The target is a RatA family toxin of a type II toxin-antitoxin system, from Cellvibrionales; the sequence may cover just one domain.

Target sequence: MINQIKRSALIAYSPDHMFDLVNDVERYPEFLDGCVSTRLLEKTEHHVIAKMLLKKAGIEIGFTTKNTIIRPSKIIITLVDGPFKSFEGEWIFKEIGTDNCKLSLDLSFQLNNSMARFAASKLMTLVANDLVRVICYRAEKLYGDSSRPSC

The site combines a strand near the target's N-terminus, neighbouring strands and loops, and one face of a helix near its C-terminus. The binder is a 78-residue miniprotein.

Starting binder: QVKVPASVAGRVFKDMKLKLFFEDGPTDEPIIFAPGMKTGEALPLLQLELDSKPDVKSATATFTYPDGEVKEFELEKN

Predicted starting complex, target first:
């Protein structure tokens, strides 16, 4: 069964700001519940290769992705290694007016038919469903009103 | 063109649901905002999103506030 996550947010920060936040995958363990570690294997201006470990409620899944970068509008996510029959995704950062962004995640995956496939699929889905929301929370922490005059 | 009533412009909402109206009926759009967003900040962004969609005629944005109050806004395409 193919799992699909489609989420969008509107946020008062530019595509460049939102791109930089999403692309900084080394910070995900600081704010993404269920993401216990990331290990950066390669980072250039054209791609990021990183290993992620998700763990929650005794369920664990590790995988490595390649994020192909089209700055600032798109990140294409493909699988390098992990327990998936299929895995593909895309971040889109659309400019809405001046200095605002529509942030969209489209992620599709199917785990290998293994004994733990159901629980691992549920963990992936829980973390991915929450990802856009927690990115928006993080953006407010990093770029929010605390940088403006008090009045 | 959306008008933001002064009574709600500064209110931080708990949740927002967007319904887009096409010729053959409404569809819910799963768009979210960061926590701490004020109604007066969100409505202009929703209007800009509506204006950017070629097949949508109008939208309804339903805001739920921490006290449970619900406010609904009709958005028309410019």
């Amino acid at each position: 069964m193919i799992n699909q996550i489609k989420r969008s947010a509107l946020i008062a920060y530019s595509p460049d700001h939102m791109f930089d936040l999403v692309n900084d995958v080394e910070r995900y363990p600081e704010f993404l519940d269920g993401c216990v570690s990331t290990r950066l294997l390669e980072k250039t201006e054209h791609h990021v290769i990183a290993k992620m470990l998700l763990k929650k409620a005794g369920i664990e899944i590790g995988f490595t992705t390649k994020n192909t970068i089209i700055r600032p509008s798109k990140i294409i996510i493909t699988l390098v290694d992990g327990p998936f029959k299929s895995f593909e995704g895309e971040w889109i950062f659309k400019e809405i007016g001046t200095d605002n962004c529509k942030l969209s995640l489209d992620l599709s995956f199917q785990l290998n038919n293994s004994m733990a496939r159901f629980a691992a699929s549920k963990l992936m889905t829980l973390v991915a469903n929450d990802l856009v929301r927690v990115i928006c929370y993080r953006a407010e922490k990093l770029y929010g009103d605390s940088s403006r005059p008090s009045c | 063109q959306v008008k933001v009533p002064a009574s709600v412009a500064g209110r931080v909402f708990k949740d927002m649901k967007l319904k887009l109206f096409f010729e053959d009926g409404p569809t819910d759009e799963p768009i979210i905002f960061a926590p701490g967003m004020k109604t007066g900040e969100a409505l202009p962004l929703l209007q800009l999103e509506l204006d950017s969609k070629p097949d949508v005629k109008s939208a309804t944005a339903t805001f739920t506030y921490p006290d449970g109050e619900v406010k609904e806004f009709e958005l028309e395409k410019n």

Nothing here comes from measurement: every structure and outcome is predicted.

## Step 1: Leu46Phe + Ser52Ala

In the binder's helix, Leu46 rests against target Leu10, and Ser52 hydrogen-bonds to target Lys94. Is Leu46Phe + Ser52Ala better than the starting design, worse, or tied?

Prediction: Far worse. The variant cannot be placed reliably on the target. Crowding by the ring or loss of the hydroxyl could be responsible. The starting design remains the running best.

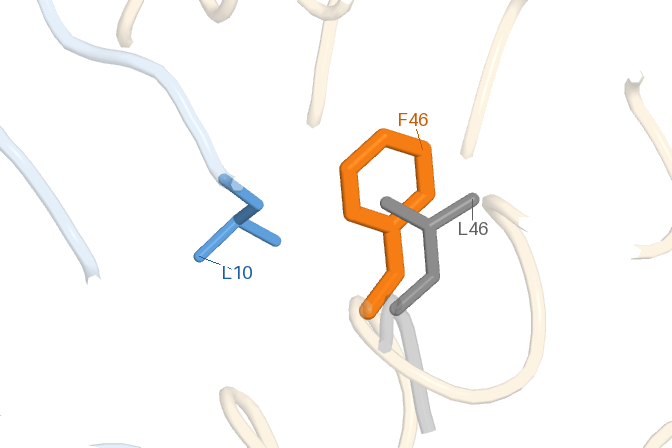
Leu46Phe beside target Leu10, with the old side chain gray, the new one orange and target residues blue. Each close-up shows one of several predicted models, with close polar atoms joined by dashes; the discussion ignores those that don't recur across predictions.

## Step 2: Pro35Lys

Binder Pro35, in a loop, lies against target Tyr137. Should Pro35Lys be kept?

Prediction: No; it seems to undermine binding severely. No dependable binding arrangement emerges. Proline may both stiffen the loop and give the tyrosine ring a compact nonpolar partner.

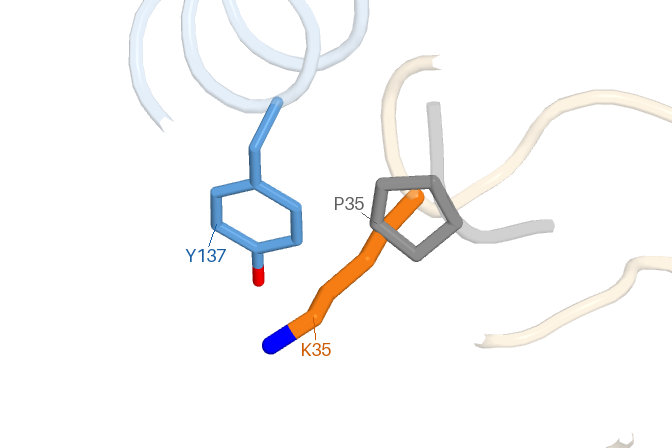
Pro35Lys with target Tyr137.

## Step 3: Glu29Gln

Glu29, on a binder strand, forms a salt bridge with target Lys102. Which way, if any, would Glu29Gln move binding?

Prediction: Downward. The binder's position becomes uncertain. Glutamine is nearly the same size but neutral, so the negative charge probably matters.

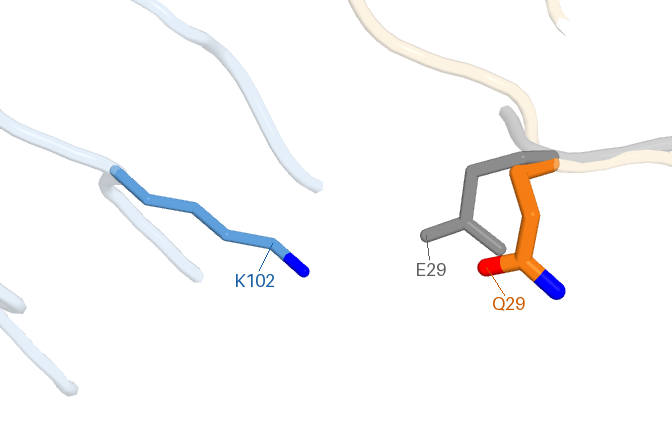
Glu29Gln with target Lys102.

## Step 4: Ile32Phe

Binder loop residue Ile32 makes backbone hydrogen bonds with target Ser8 and Leu10, and touches Ala9, Val132 and Arg133. Does Ile32Phe outperform the running best?

Prediction: No, it underperforms. Its placement is unresolved, but a rigid ring may fit poorly between the target's strand and helix.

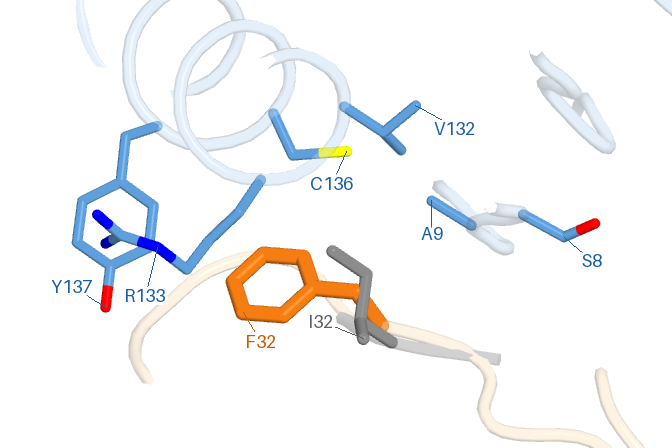
Ile32Phe among target Ser8, Ala9, Val132, Arg133, Cys136 and Tyr137.

## Step 5: Pro30Asp + Ile32Glu

Binder Pro30 only grazes target Lys6 and Ser8, while Ile32 sits against Ala9, Val132 and Arg133. Does Pro30Asp + Ile32Glu reduce affinity?

Prediction: No, it raises it greatly, and this becomes the running best. Glu32 keeps the backbone hydrogen bonds and adds a salt bridge with target Arg7; Asp30 just brushes Arg7 and Ser8. The new charge pair is a plausible cause, though this step cannot separate the two changes.

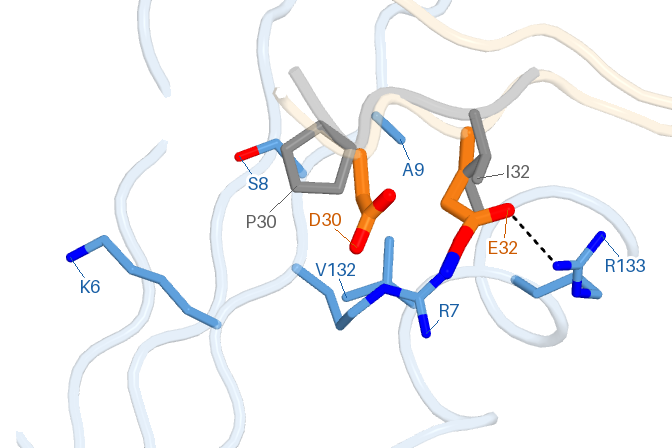
Pro30Asp + Ile32Glu near target Lys6, Arg7, Ser8, Ala9, Val132 and Arg133.

## Step 6: Pro35Lys

In the new running best, binder Pro35 still meets target Tyr137. Is there a binding penalty from Pro35Lys in this setting?

Prediction: Yes, a large one. Lys35 also reaches Tyr137, and binder Leu45 picks up target Ile11, so the contacts do not explain the drop. Losing proline's rigidity would fit both this result and step 2.

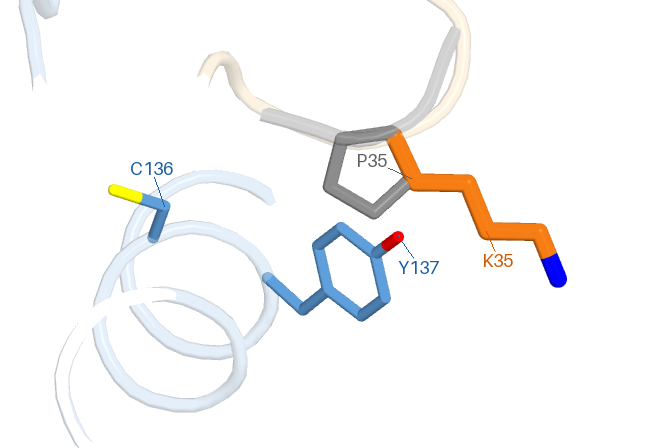
Pro35Lys beside target Cys136 and Tyr137.

## Step 7: Ser52Phe

Ser52, in the binder's helix, hydrogen-bonds to target Lys94. How does Ser52Phe rate: better, worse or a tie?

Prediction: Far worse. Phe52 gives up that bond and leans on target Ile96 and Gly97. A large nonpolar ring may sit badly at this partly polar rim.

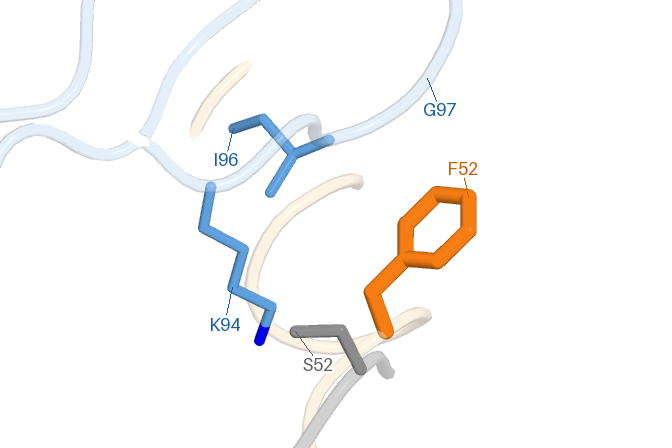
Ser52Phe with target Lys94, Ile96 and Gly97.

## Step 8: Asp30Asn + Phe33Trp

In the binder's loop, Asp30 skims target Arg7 and Ser8, and Phe33 presses on Leu10. Does Asp30Asn + Phe33Trp deserve to be carried forward?

Prediction: No; it seems to weaken binding sharply. Asn30 makes a backbone hydrogen bond to target Ser8, and Trp33 still contacts Leu10. The cost may lie in removing charge near Arg7, enlarging the ring, or both.

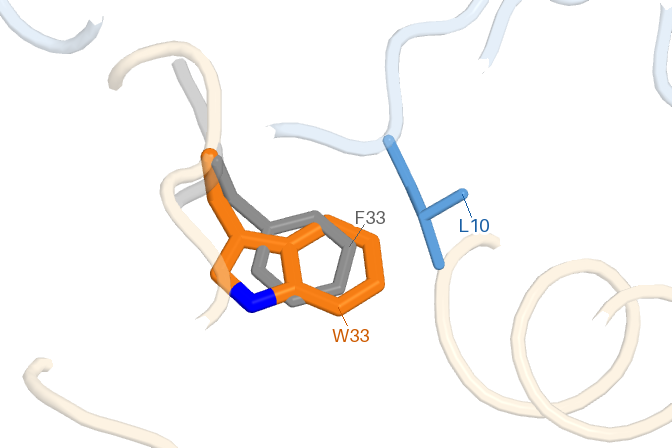
Phe33Trp against target Leu10.

## Step 9: Phe22Met

Binder Phe22, in a loop, has no lasting contact with the target. In what direction would Phe22Met shift binding?

Prediction: Neither; it stays about level. Met22 is also clear of the interface, which probably explains the tie. The running best keeps Phe22.

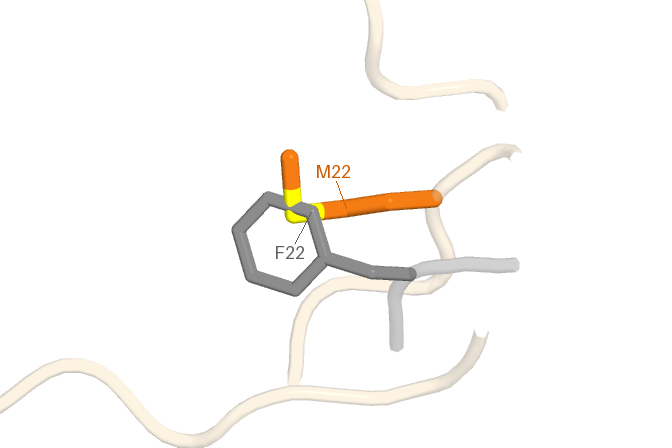
Phe22Met, with no target residue near enough to draw.

## Step 10: Glu32Tyr + Pro35Lys

Binder Glu32 pairs with target Arg7, bonds to the backbone of Ser8 and Leu10, and touches Ala9 and Val132. Pro35 meets Tyr137. Does Glu32Tyr + Pro35Lys beat the running best?

Prediction: No, it falls far short, with no trustworthy placement on the target. Pro35Lys was very damaging alone, so tyrosine's share is unknown, although it cannot form the salt bridge.

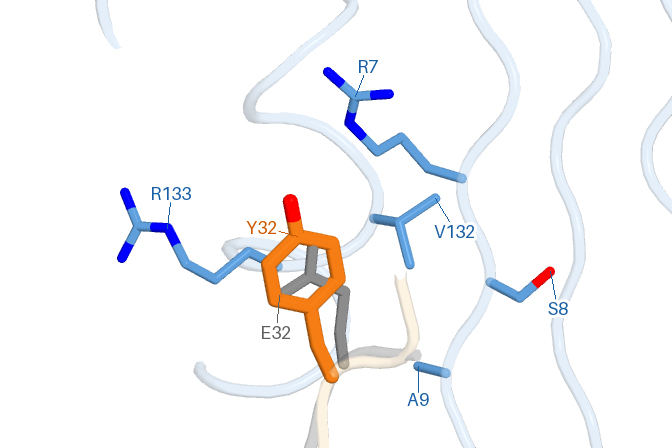
Glu32Tyr near target Arg7, Ser8, Ala9, Val132 and Arg133.

## Step 11: Glu49Tyr

Glu49, in the binder's helix, touches target Leu10 and forms salt bridges with Lys94 and Lys102. Does Glu49Tyr lower affinity?

Prediction: No, it raises it substantially, giving a new running best. Tyr49 lies against target Leu10, Ile96 and Lys102, and hydrogen-bonds to Lys102. The ring probably covers this largely nonpolar patch better while retaining a polar partner for the lysine.

Binder Leu45 also gains target Ile11, while Glu32 loses side contacts with Ser8 and Val132. Binder Ser52 no longer bonds to target Lys94, so that bond appears dispensable here.

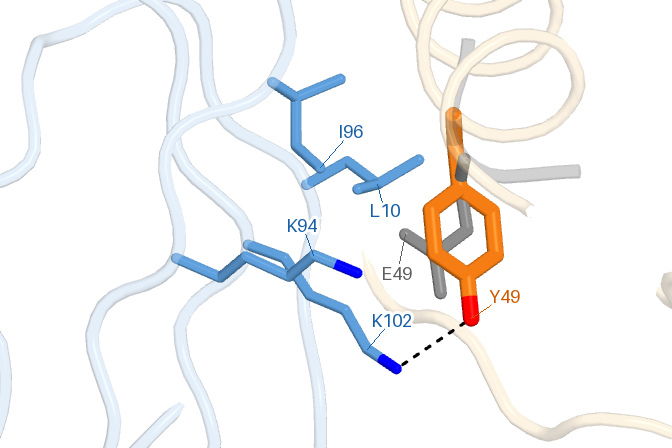
Glu49Tyr among target Leu10, Lys94, Ile96 and Lys102.

## Step 12: Leu45Arg

Binder helix residue Leu45 nestles against target Leu10, Ile11, Ala12 and Asn100. Would Leu45Arg carry a binding penalty?

Prediction: Yes, it would. Arg45 hydrogen-bonds to the Leu10 backbone and still touches Leu10 and Ile11, but loses Ala12 and Asn100. Binder Lys53 also comes near target Lys94, a pairing of like charges. Compact, nonpolar leucine probably fills this spot better.

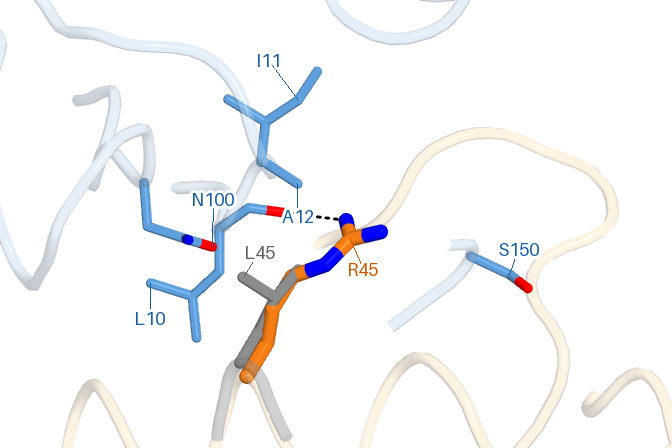
Leu45Arg with target Leu10, Ile11, Ala12 and Asn100.

## Step 13: Phe21Lys + Glu32Ile

Phe21, on a binder strand, makes no regular target contact; Glu32 pairs with target Arg7 and touches Ala9. Is Phe21Lys + Glu32Ile better, worse or level?

Prediction: Far worse. Ile32 keeps the backbone bonds and contacts target Arg7, Ala9, Val132 and Arg133, but the salt bridge is gone. Binder Ala34 loses target Cys136, and Leu45 loses Leu10 and Ile11. Lys21 stays off the target but might disturb the binder's fold, so the blame cannot be divided.

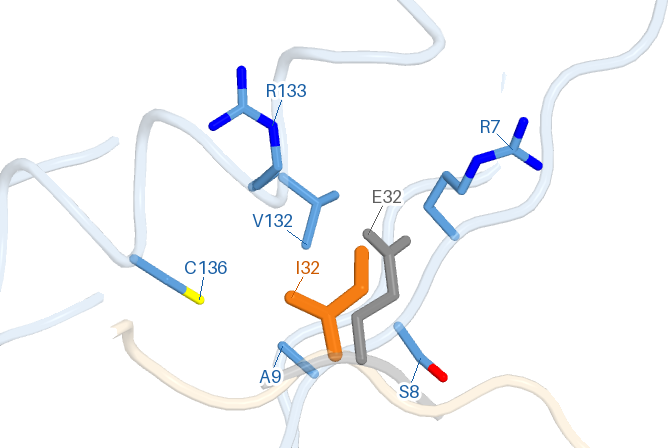
Glu32Ile among target Arg7, Ser8, Ala9, Val132, Arg133 and Cys136.

## Step 14: Glu32Thr

Binder Glu32 combines its salt bridge to target Arg7 with backbone bonds to Ser8 and Leu10. Should Glu32Thr be adopted?

Prediction: No; it seems to weaken binding. Thr32 retains the backbone bonds and touches target Ala9 and Arg133, but has no charge for Arg7. Binder Ala34 slips off target Cys136, and Tyr49 off Ile96. This lone change shows that glutamate contributes, probably through its salt bridge.

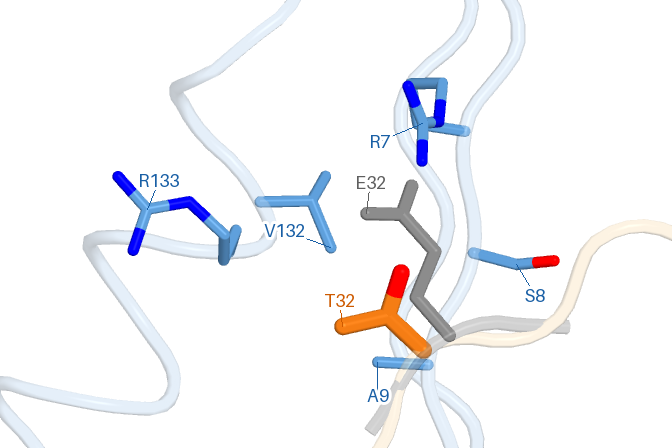
Glu32Thr near target Arg7, Ser8, Ala9, Val132 and Arg133.

## Step 15: Glu32Asp + Phe33Tyr

Binder Glu32 reaches target Arg7, and neighbouring Phe33 rests on Leu10. Where would Glu32Asp + Phe33Tyr take binding?

Prediction: Steeply downward. Asp32 keeps the salt bridge and backbone bonds, and binder Asp30 now pairs with Arg7 too, but Tyr33 only skims target Leu10 and Cys136. Charge pairing is evidently not enough; the looser ring contact or the shorter acid may be at fault.

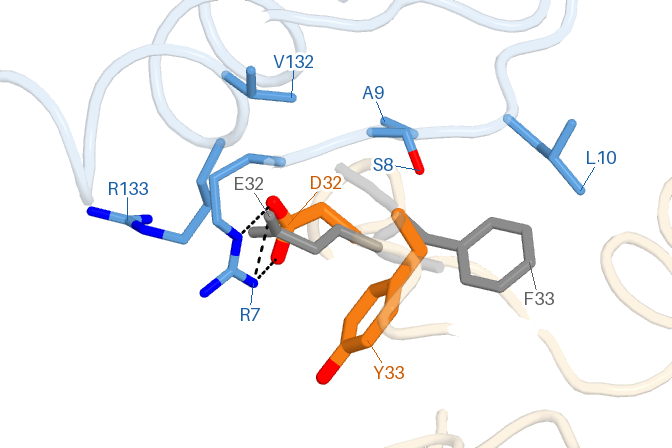
Glu32Asp + Phe33Tyr with target Arg7, Ser8, Ala9, Leu10, Val132 and Arg133.

## Step 16: Glu32Met + Leu48Thr

Binder Glu32 pairs with target Arg7, while Leu48, in the helix, has only glancing contact with Ile96 and Asn100. Does Glu32Met + Leu48Thr outdo the running best?

Prediction: No, it does worse. Met32 keeps the backbone bonds and lies along target Arg7, Ala9, Val132 and Arg133; Thr48 settles against Ile96, and binder Ile31 gains contacts. These may not repay the lost salt bridge, though threonine could also weaken the helix.

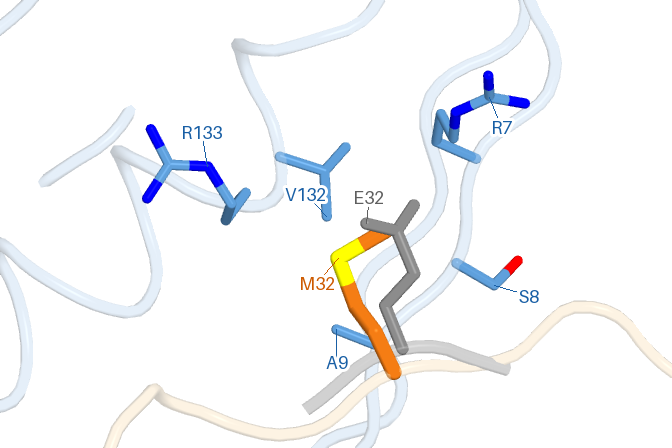
Glu32Met among target Arg7, Ser8, Ala9, Val132 and Arg133.

## Step 17: Glu29Gln + Leu45Trp

Binder Glu29 pairs with target Lys102, and Leu45 fits against Leu10, Ile11, Ala12 and Asn100. Does Glu29Gln + Leu45Trp cost affinity?

Prediction: Yes, a great deal, and the binding arrangement is uncertain. Glu29Gln was already unfavorable in step 3. Tryptophan may add crowding, but its own effect is not isolated.

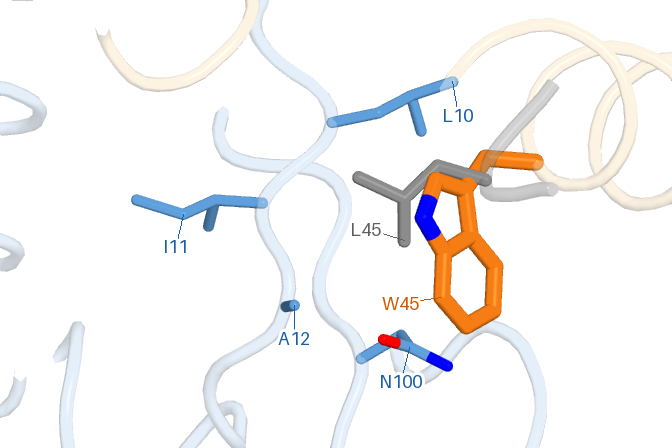
Leu45Trp near target Leu10, Ile11, Ala12 and Asn100.

## Step 18: Phe33Thr + Ala34Ser

In the binder's loop, Phe33 contacts target Leu10, and Ala34 touches Cys136 and Glu140. Is binding penalized by Phe33Thr + Ala34Ser?

Prediction: Yes. Ser34 hydrogen-bonds to target Glu140 and binder Asp30 pairs with Arg7, but Thr33 scarcely reaches Leu10, and binder Leu46 loses it. Uncovering Leu10 may outweigh the polar gains, although either change could contribute.

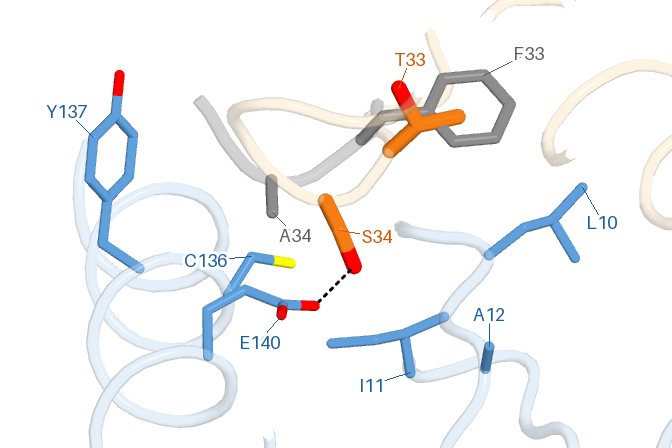
Phe33Thr + Ala34Ser with target Leu10, Ile11, Ala12, Cys136, Tyr137 and Glu140.

## Step 19: Lys14Ser

Lys14, on a binder strand, has no persistent target contact. Is Lys14Ser better, worse or a tie?

Prediction: A tie. Ser14 likewise stays away from the target, so little at the interface should change. The running best keeps Lys14.

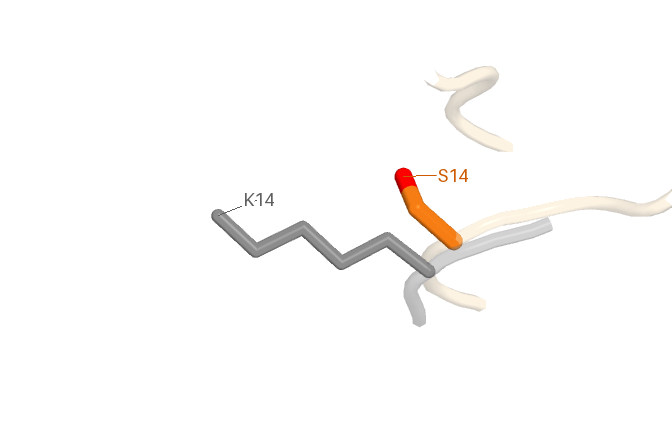
Lys14Ser, with no target residue close enough to show.

## What the target wants

The best design overall comes from step 11 and carries Pro30Asp + Ile32Glu + Glu49Tyr. It is predicted to bind far better than the start, through a confidently modelled interface.

Final binder: QVKVPASVAGRVFKDMKLKLFFEDGPTDEDIEFAPGMKTGEALPLLQLYLDSKPDVKSATATFTYPDGEVKEFELEKN

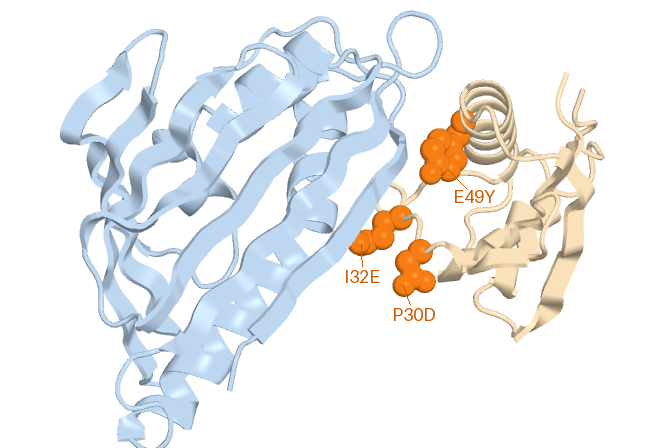
The final complex, with the target pale blue, the binder pale orange and side chains that differ from the start as orange spheres.

The predictions favor a nonpolar cover for target Leu10, supplied by binder Ile31, Phe33, Leu45, Leu46 and Tyr49. At binder position 49, tyrosine is preferred to glutamate, probably because it also reaches target Ile96 while hydrogen-bonding to Lys102.

Around that core, they favor acids facing the target's basic residues: binder Glu29 for Lys102 and Glu32 for Arg7, with the backbone of residue 32 bonded to Ser8 and Leu10. Asp30 accompanies Glu32, but its own value is unproven. Against the target's helix, the preferred design keeps small Ala34 by Cys136 and Glu140, and rigid Pro35 by Arg133 and Tyr137.

In the binder, the predictions argue against neutralizing position 29 or 32, and against lysine at 35, arginine at 45 or phenylalanine at 52. Replacements of Phe33 and Leu46 also fared poorly, though only alongside other changes. The swaps at positions 14 and 22, away from the interface, make little predicted difference.